The target is 8-oxo-dGTP diphosphatase from Deinococcus.

Target sequence: MTATFYLIVWLVVQDESGRVLLGRRDGTGYMSGLWGLPGGRVERGEALMSAAVREVQEELGLRVEPDSLRPLGVSRFDIDGMQGTDFLFLTHVWAGAPTPLDHTSEVGWFAPNALPGDCLPWLPDVLEAHLTRGAWLTEQLDGVAGVRILSP

Starting nanobody, numbered sequentially rather than by an antibody scheme: QVQLQESGGGLVQAGGSLRLSCAKSGRTSSVSAMGWFRQAPGKEREFVAAIFWKNGLTNYADSVKGRFTILRDKGMNTAYLQMNSLEPEDTAVYYCAAVSIRGIDDDEHVFWGQGTQVTVSS

Predicted complex (target, then binder):
Amino acid sequence: MTATFYLIVWLVVQDESGRVLLGRRDGTGYMSGLWGLPGGRVERGEALMSAAVREVQEELGLRVEPDSLRPLGVSRFDIDGMQGTDFLFLTHVWAGAPTPLDHTSEVGWFAPNALPGDCLPWLPDVLEAHLTRGAWLTEQLDGVAGVRILSP
Amino acid sequence: QVQLQESGGGLVQAGGSLRLSCAKSGRTSSVSAMGWFRQAPGKEREFVAAIFWKNGLTNYADSVKGRFTILRDKGMNTAYLQMNSLEPEDTAVYYCAAVSIRGIDDDEHVFWGQGTQVTVSS
């Protein structure tokens, strides 16, 4: 099998009460869609912050200025034969109302310590490490529960 | 790779109960949910029940609500489907499924068991 290396951005949109915006994935075919952050693959020739802005607009209909983005760090993953890097960003500033658009069936605001039970399995631990504890480098590996925090 | 080992099927009279088991093994850390689908002769495979692995949230097809219960034992890497008040219409091959997903557009993987026959006689 040819191994693919994924270069992924995720955007945490956080409101004044500390809740984060999630979208529910559409069209899974089985077991209902999972809640996750807006994000996706960085396209060839695309800057990281441009990808984060594009994805949140496409999926949730929000306009976010690249200058409002703050890095939350990097999570390297090698899970179930898939490897890549998650680049995490945070914004507190946006225009528009969250709307379920491309590949998204539902939107919702959640406290980062009370995420829905049907969210992406890696999301609670990655948010705890990067958003809550301030880690800037983590790993997600096969056979290891949760995330490994590599930053101070 | 996720591998699924199913057990618990068989023949039961209407009104009776059966419990299906499905143990996952291999690279299981990315499994986000487990569940069952079923396929009666001449019909499409249909959803029965699912459980999200980390938080235990459950989802059921309308046709089985109140009669079937899905449970998990995280220590044994096993899901269970308790099927009560069985009716002849529940007769089907029941397939355990495990879903592995990262949230990237094309990354959903579904792993299937070999299927377990459940036959409900009148």

All structures here, and all verdicts on whether a mutation strengthens, weakens or preserves binding, are computed rather than measured.

The first mutant changes histidine 109 to proline in the binder's CDR3. The starting design has no reliable pose, so the histidine's contacts are unknown. If you make this mutation, predicted binding goes up. Proline rests against the target's Tyr30, and its rigid ring may both steady the loop and suit the aromatic surface. This mutant becomes the template, the design on which further mutations are made.

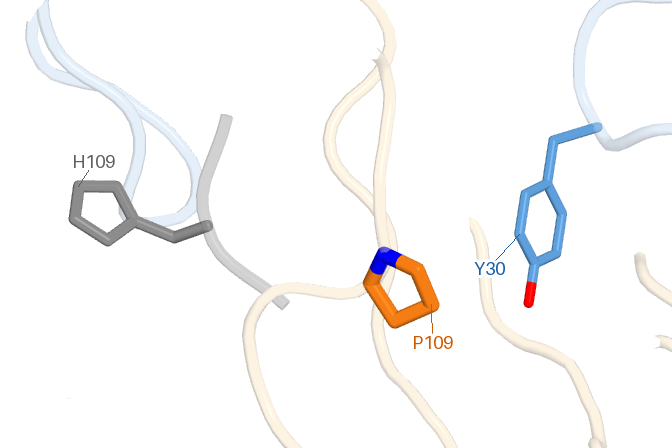
Histidine 109 to proline beside target Tyr30, with the old side chain gray and overlaid on the new pose, the new one orange and target residues blue. In every panel, a dashed line is a polar contact in that particular model; the description keeps to bonds found in a majority of the models.

Nearby, the binder's Asp107 lies against target Met31. Now, when it comes to changing aspartate 107 to serine, predicted binding gets worse. Serine hydrogen-bonds to target Arg41, but binder Asp106 gives up its salt bridge to that arginine to Asp105, and binder Pro109 leaves target Tyr30. The loop seems to settle less favorably, and the template stands.

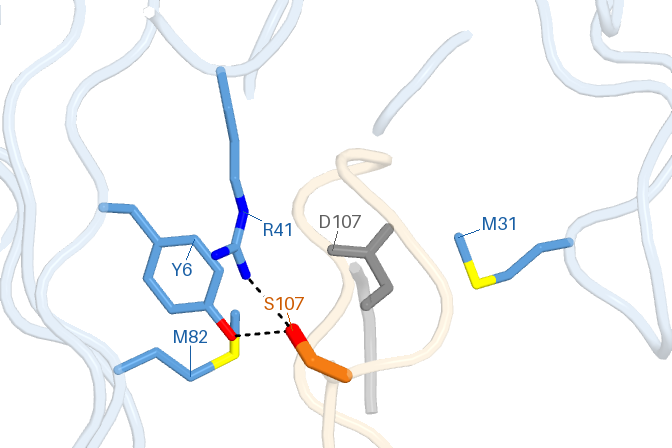
Aspartate 107 to serine, with target Met31 and Arg41.

Valine 99 to isoleucine enlarges a CDR3 residue that touches target Tyr30. The mutation has essentially no effect on predicted binding. Isoleucine meets the same ring while neighboring contacts reshuffle, suggesting that the extra carbon fits but adds little. Valine stays.

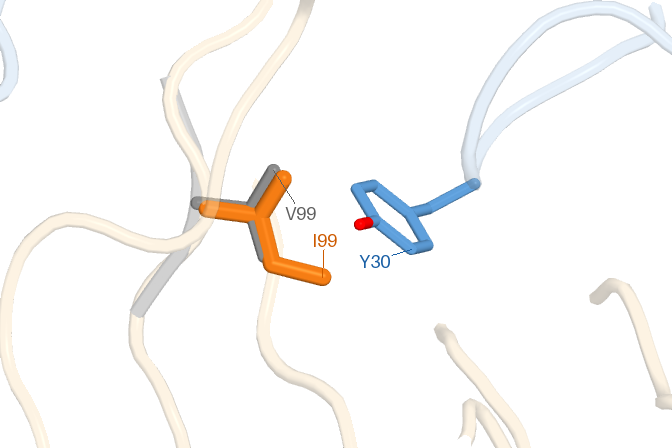
Valine 99 to isoleucine, with target Tyr30.

The next mutant combines serine 100 to glutamine, proline 109 to lysine and phenylalanine 111 to valine. These CDR3 residues contact the target at Met82, at Tyr30, and at Met1 and Asp80, respectively. If you make these mutations, predicted binding goes down sharply. No dependable pose remains. Losing the proline and phenylalanine rings may matter, but the effects cannot be separated.

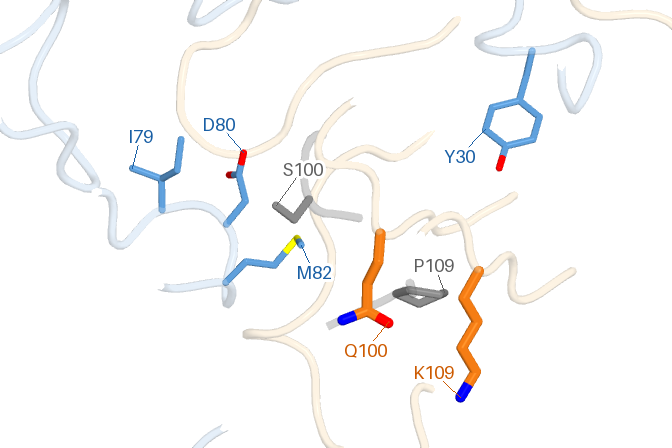
Serine 100 to glutamine and proline 109 to lysine, with target Tyr30, Asp80 and Met82.

Another mutant carries asparagine 59 to isoleucine, serine 100 to tyrosine and isoleucine 104 to glutamine. In CDR2, the asparagine hydrogen-bonds to the target backbone at Gly29 and Ser32. The serine touches target Met82, and the isoleucine nestles among target Tyr6, Ile8, Trp10, Gly40 and Arg41. When it comes to this combination, predicted binding gets much worse. The pose becomes uncertain, perhaps because a hydrogen-bonding amide is removed while another is put into a largely hydrophobic site.

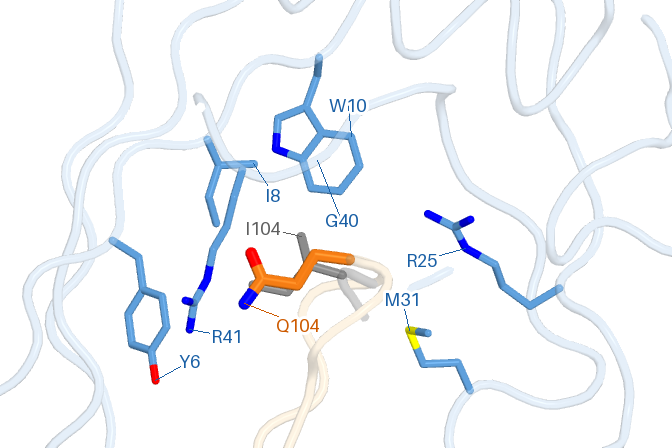
Isoleucine 104 to glutamine, with target Tyr6, Ile8 and Trp10.

Serine 30 to arginine, in CDR1, comes with glycine 103 to asparagine and proline 109 to phenylalanine. The serine grazes target Asp80 and Asp142, the glycine skims target Trp10, Arg25, Met31 and Leu120, and the proline meets target Tyr30. The combination greatly weakens predicted binding. The mutant cannot be placed with confidence. Glycine and proline have unusual backbone preferences, so replacing them may distort CDR3.

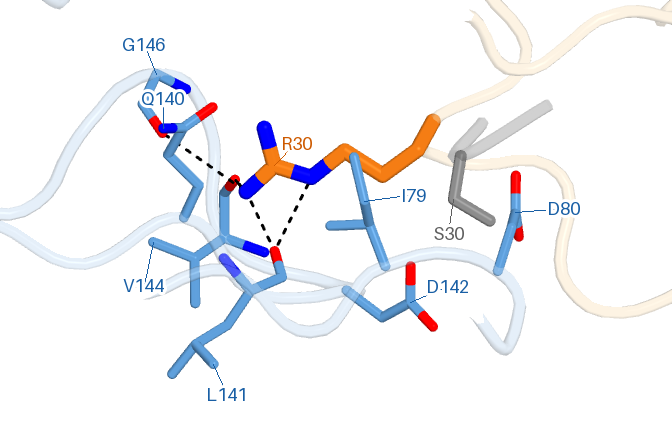
Serine 30 to arginine, with target Asp80 and Asp142.

Valine 31 to leucine, leucine 57 to tryptophan and isoleucine 101 to valine alter one residue in each CDR. The original residues hydrogen-bond through the backbone to target Asp80, touch target Leu34 and touch target Met31, respectively. If you make these mutations, predicted binding goes up greatly.

The binder's Leu31 now reaches target Trp122, Gln140 and Gly146, and its Trp57 covers target Gly117 and Asp118. Its Val101 fits against target Tyr30, Met31 and Pro121, with a backbone hydrogen bond to Trp122. Salt bridges also form from binder Lys24 and Lys54 to target Asp80 and Asp125, respectively. A broader, closer fit probably explains the gain, though no single mutation can be credited. This mutant becomes the template.

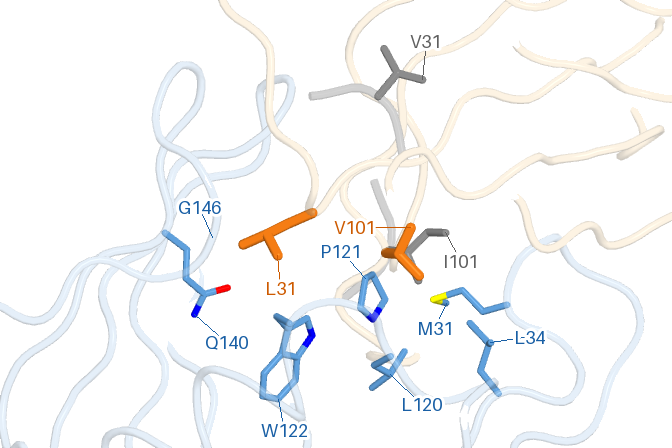
Isoleucine 101 to valine and valine 31 to leucine, with target Met31, Pro121, Trp122 and Gln140.

The following mutant joins leucine 31 to alanine, arginine 102 to lysine and isoleucine 104 to leucine. The leucine lies by target Trp122, and the isoleucine by target Tyr6, Ile8, Trp10 and Arg41. The arginine, in CDR3, runs along target Phe77, Met82 and Trp122, salt-bridges to Asp86 and hydrogen-bonds to Gln140. Now, with these mutations, predicted binding gets worse. Alanine only brushes target Asp80, lysine keeps the salt bridge but misses target Gln140, and the new leucine loses target Trp10. Any of these losses could contribute, and the template is kept.

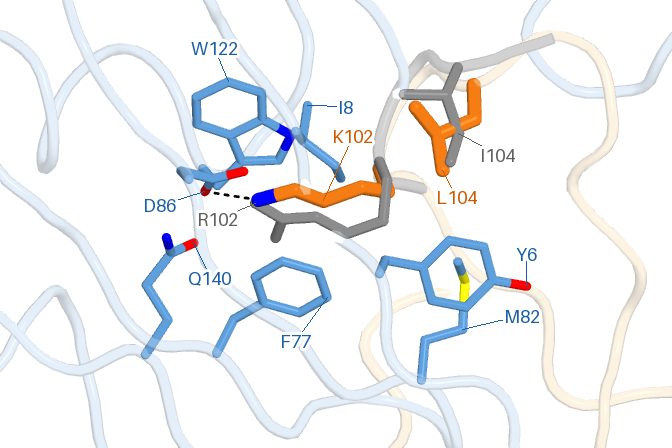
Arginine 102 to lysine and isoleucine 104 to leucine, with target Tyr6, Ile8, Asp86 and Gln140.

Asparagine 59 to methionine, valine 99 to asparagine and arginine 102 to valine are made together. In the template, these residues bond to the backbone of target Tyr30 and Ser32, lean on target Tyr30, and pair with target Asp86, respectively. The set severely weakens predicted binding. No trustworthy pose emerges, plausibly because polar bonding groups are removed while a nonpolar contact turns polar.

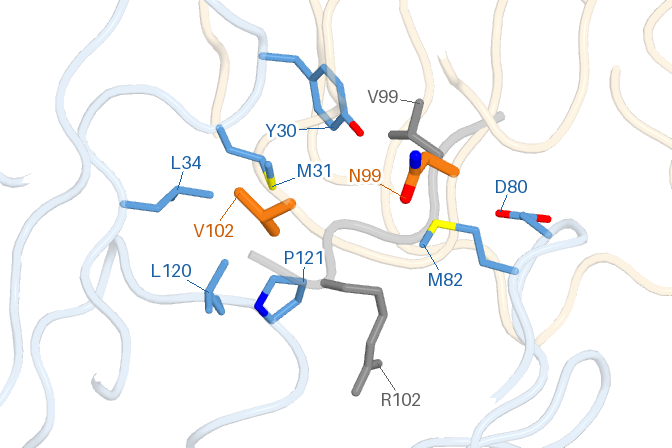
Arginine 102 to valine and valine 99 to asparagine, overlaid on the template's pose, with target Tyr30 and Met82.

Alanine 50 to isoleucine changes a CDR2 residue that scarcely reaches target Tyr30. If you make this mutation, predicted binding stays about the same. Isoleucine does pack against the tyrosine, but binder Leu31 slips off target Trp122 and Gln140, and binder Lys24 loses its salt bridge. Gains and losses appear to cancel, so alanine stays.

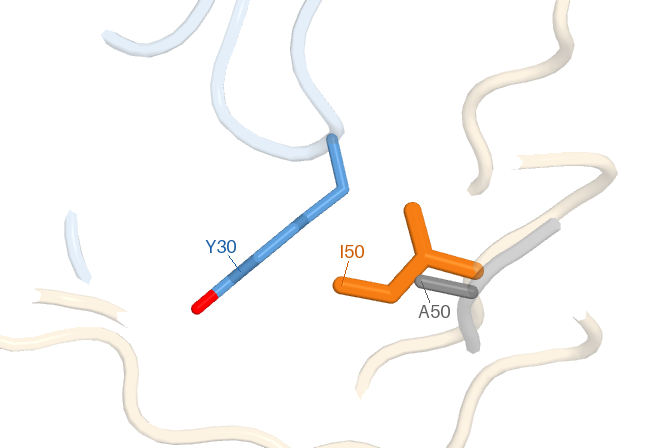
Alanine 50 to isoleucine, with target Tyr30.

Leucine 31 to glutamate and tryptophan 57 to asparagine accompany arginine 102 to lysine. The leucine and arginine both touch target Trp122 and Gln140, while the tryptophan covers target Gly117 and Asp118. When it comes to this mutant, predicted binding gets far worse. Glutamate and asparagine make only glancing contact, and lysine again misses target Gln140. Giving up hydrophobic packing probably adds to the lysine's cost.

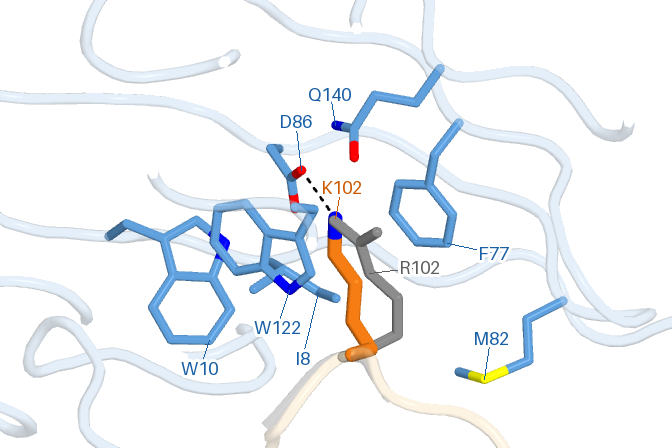
Arginine 102 to lysine, with target Asp86, Trp122 and Gln140.

The next mutations are arginine 27 to asparagine, valine 101 to leucine and phenylalanine 111 to lysine. The arginine, in CDR1, touches target Asp142 and Gly143, the valine target Tyr30, Met31 and Pro121, and the phenylalanine target Asp80 and Gly81. Together they weaken predicted binding considerably. Asparagine and leucine keep the old partners, but lysine hardly meets target Asp80, and binder Asp106 loses its salt bridge to target Arg41. The missing aromatic ring is a possible cause, though it is not tested alone.

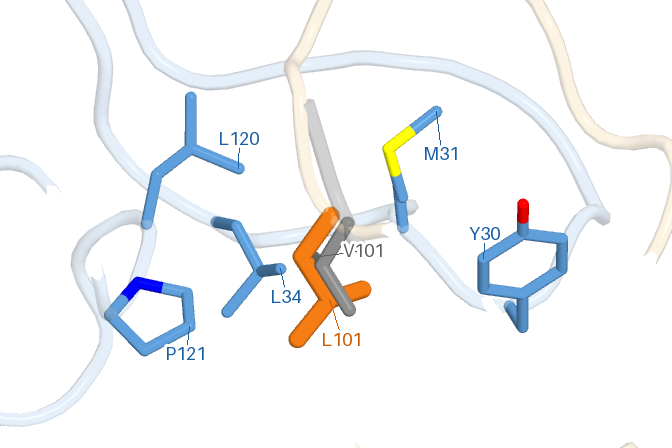
Valine 101 to leucine, with target Tyr30, Met31 and Pro121.

Arginine 102 to lysine is now made by itself, isolating the residue that links target Asp86, Trp122 and Gln140. If you make just this mutation, predicted binding goes down. Lysine preserves the packing and salt bridge but loses the hydrogen bonds to target Gln140 and Trp122. Charge alone seems insufficient, since arginine's longer side chain and broad guanidinium group can engage more partners. The template keeps arginine.

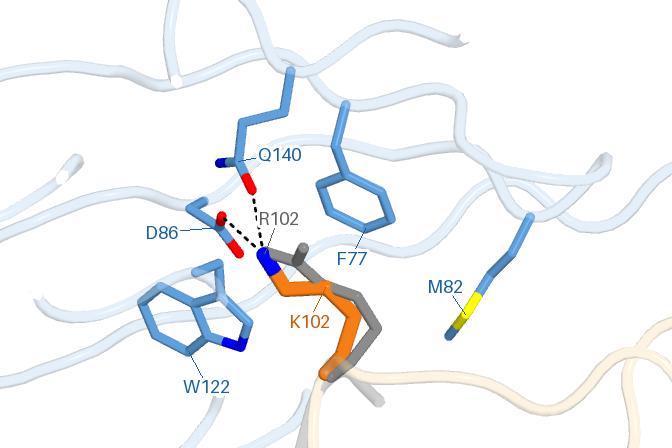
Arginine 102 to lysine, with target Phe77, Asp86, Trp122 and Gln140.

Aspartate 106 to glutamate lengthens a CDR3 residue that packs against and salt-bridges to target Arg41. Now, when it comes to this mutation, predicted binding gets better. That salt bridge disappears, but glutamate lies against both target Tyr6 and Arg41. Binder Asp105 gains a salt bridge to target Arg25, and binder Ile104 reaches target Gly40. The added length may let the whole loop seat better. This mutant becomes the template.

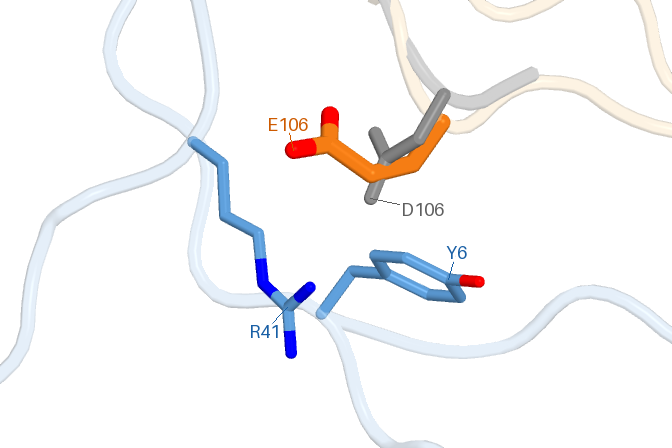
Aspartate 106 to glutamate, with target Tyr6 and Arg41.

Arginine 102 to phenylalanine, glutamate 108 to aspartate and proline 109 to tryptophan all fall in CDR3. The arginine pairs with target Asp86, the glutamate's backbone hydrogen-bonds to target Tyr30, and the proline rests on that tyrosine. These mutations markedly weaken predicted binding. The model finds no convincing pose. Phenylalanine cannot supply arginine's polar bonds, and tryptophan may disturb the loop.

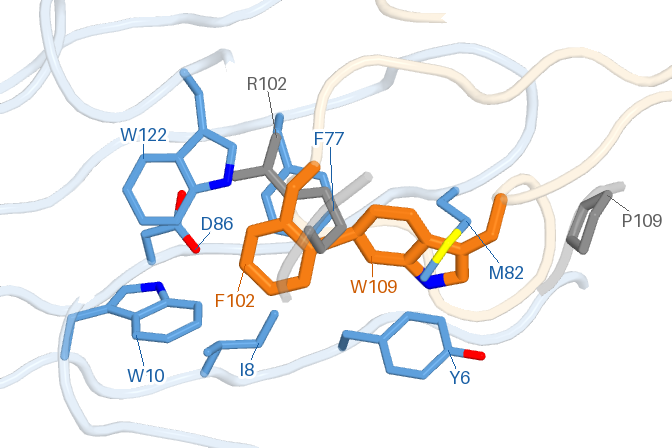
Arginine 102 to phenylalanine and proline 109 to tryptophan, overlaid on the template's pose, with target Phe77, Asp86 and Trp122.

Phenylalanine 52 to methionine replaces a CDR2 ring that spans target Leu34 and Pro121. If you make this mutation, predicted binding goes down. Methionine touches target Pro121 but no longer Leu34, suggesting that a slender chain covers this patch less well than a flat ring. Phenylalanine is retained.

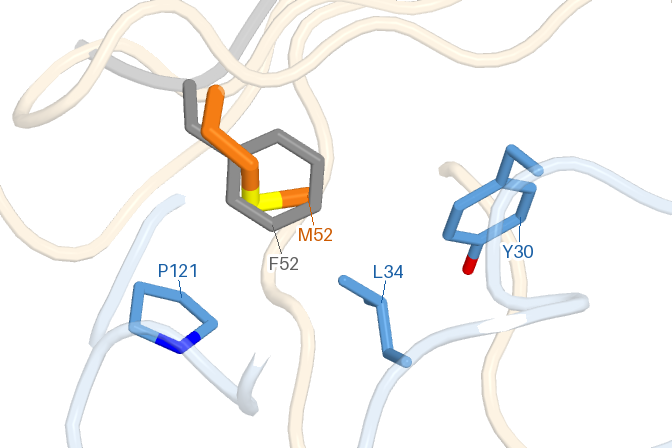
Phenylalanine 52 to methionine, with target Leu34 and Pro121.

Another mutant combines leucine 31 to serine, isoleucine 104 to leucine and glutamate 106 to valine. The original residues sit by target Trp122, Gln140 and Gly146, among target Tyr6, Ile8, Trp10 and Gly40, and against target Tyr6 and Arg41, respectively. With this combination, predicted binding gets much worse. Serine makes no lasting contact, both new CDR3 residues miss target Tyr6, and binder Asp105 loses its salt bridge. The damage is probably shared.

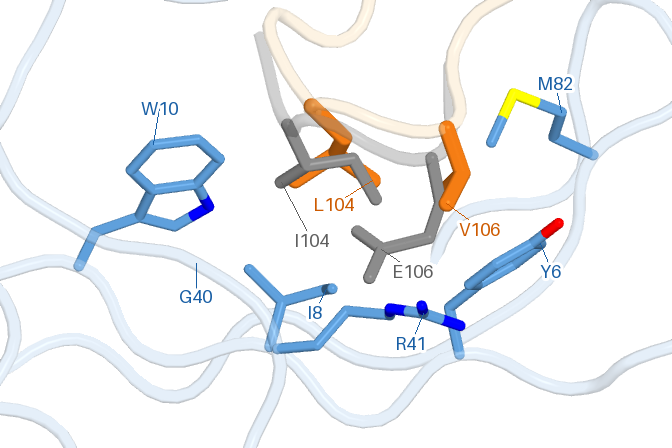
Isoleucine 104 to leucine and glutamate 106 to valine, with target Tyr6, Ile8, Trp10 and Arg41.

Leucine 31 to isoleucine comes with serine 32 to alanine and phenylalanine 52 to leucine. The leucine contacts target Trp122, the serine hydrogen-bonds to target Asp80, and the phenylalanine spans target Leu34 and Pro121. These mutations weaken predicted binding greatly. The pose is no longer reliable. Each is conservative, but altered branching, a missing hydroxyl and a lost ring may add up.

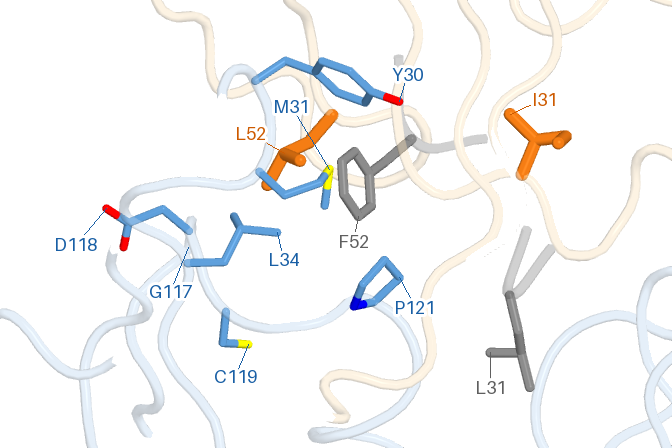
Phenylalanine 52 to leucine and leucine 31 to isoleucine, with target Leu34 and Pro121.

The best design overall is the template carrying Leu31, Trp57, Val101, Glu106 and Pro109. Its interface is modelled with confidence, and its predicted binding is far better than the starting nanobody's.

Final sequence: QVQLQESGGGLVQAGGSLRLSCAKSGRTSSLSAMGWFRQAPGKEREFVAAIFWKNGWTNYADSVKGRFTILRDKGMNTAYLQMNSLEPEDTAVYYCAAVSVRGIDEDEPVFWGQGTQVTVSS

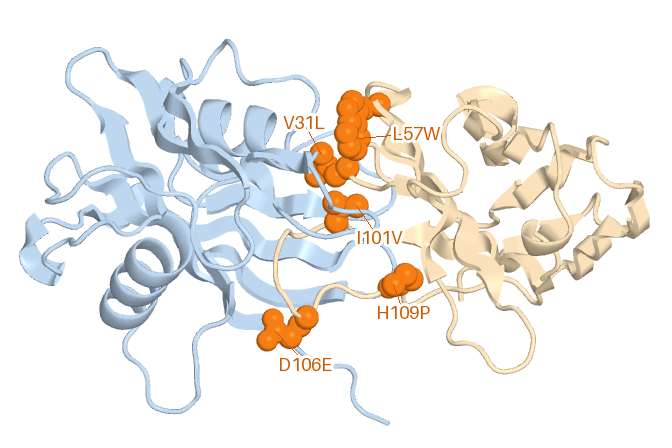
The final complex, with the target pale blue, the binder pale orange and the side chains that differ from the start as orange spheres.

Against this target, the predictions favor an interface led by CDR3. Single mutations support arginine at binder position 102, engaging target Asp86, Trp122 and Gln140, and rigid proline at 109, against target Tyr30. They also favor glutamate over aspartate at binder position 106, aspartate over serine at 107, and an aromatic ring at 52 to span target Leu34 and Pro121.

Combined mutations give less certain support to the binder's hydrophobic Leu31, Trp57, Val101 and Phe111, and to its Ile104 among target Tyr6, Ile8 and Trp10. The same holds for binder Asn59, whose amide bonds to the target backbone. Extra bulk at binder positions 50 and 99 brings no predicted gain. The predictions argue against shrinking the hydrophobic contacts or making them polar, and against assuming that a similar side chain, such as lysine for arginine, will do the same job.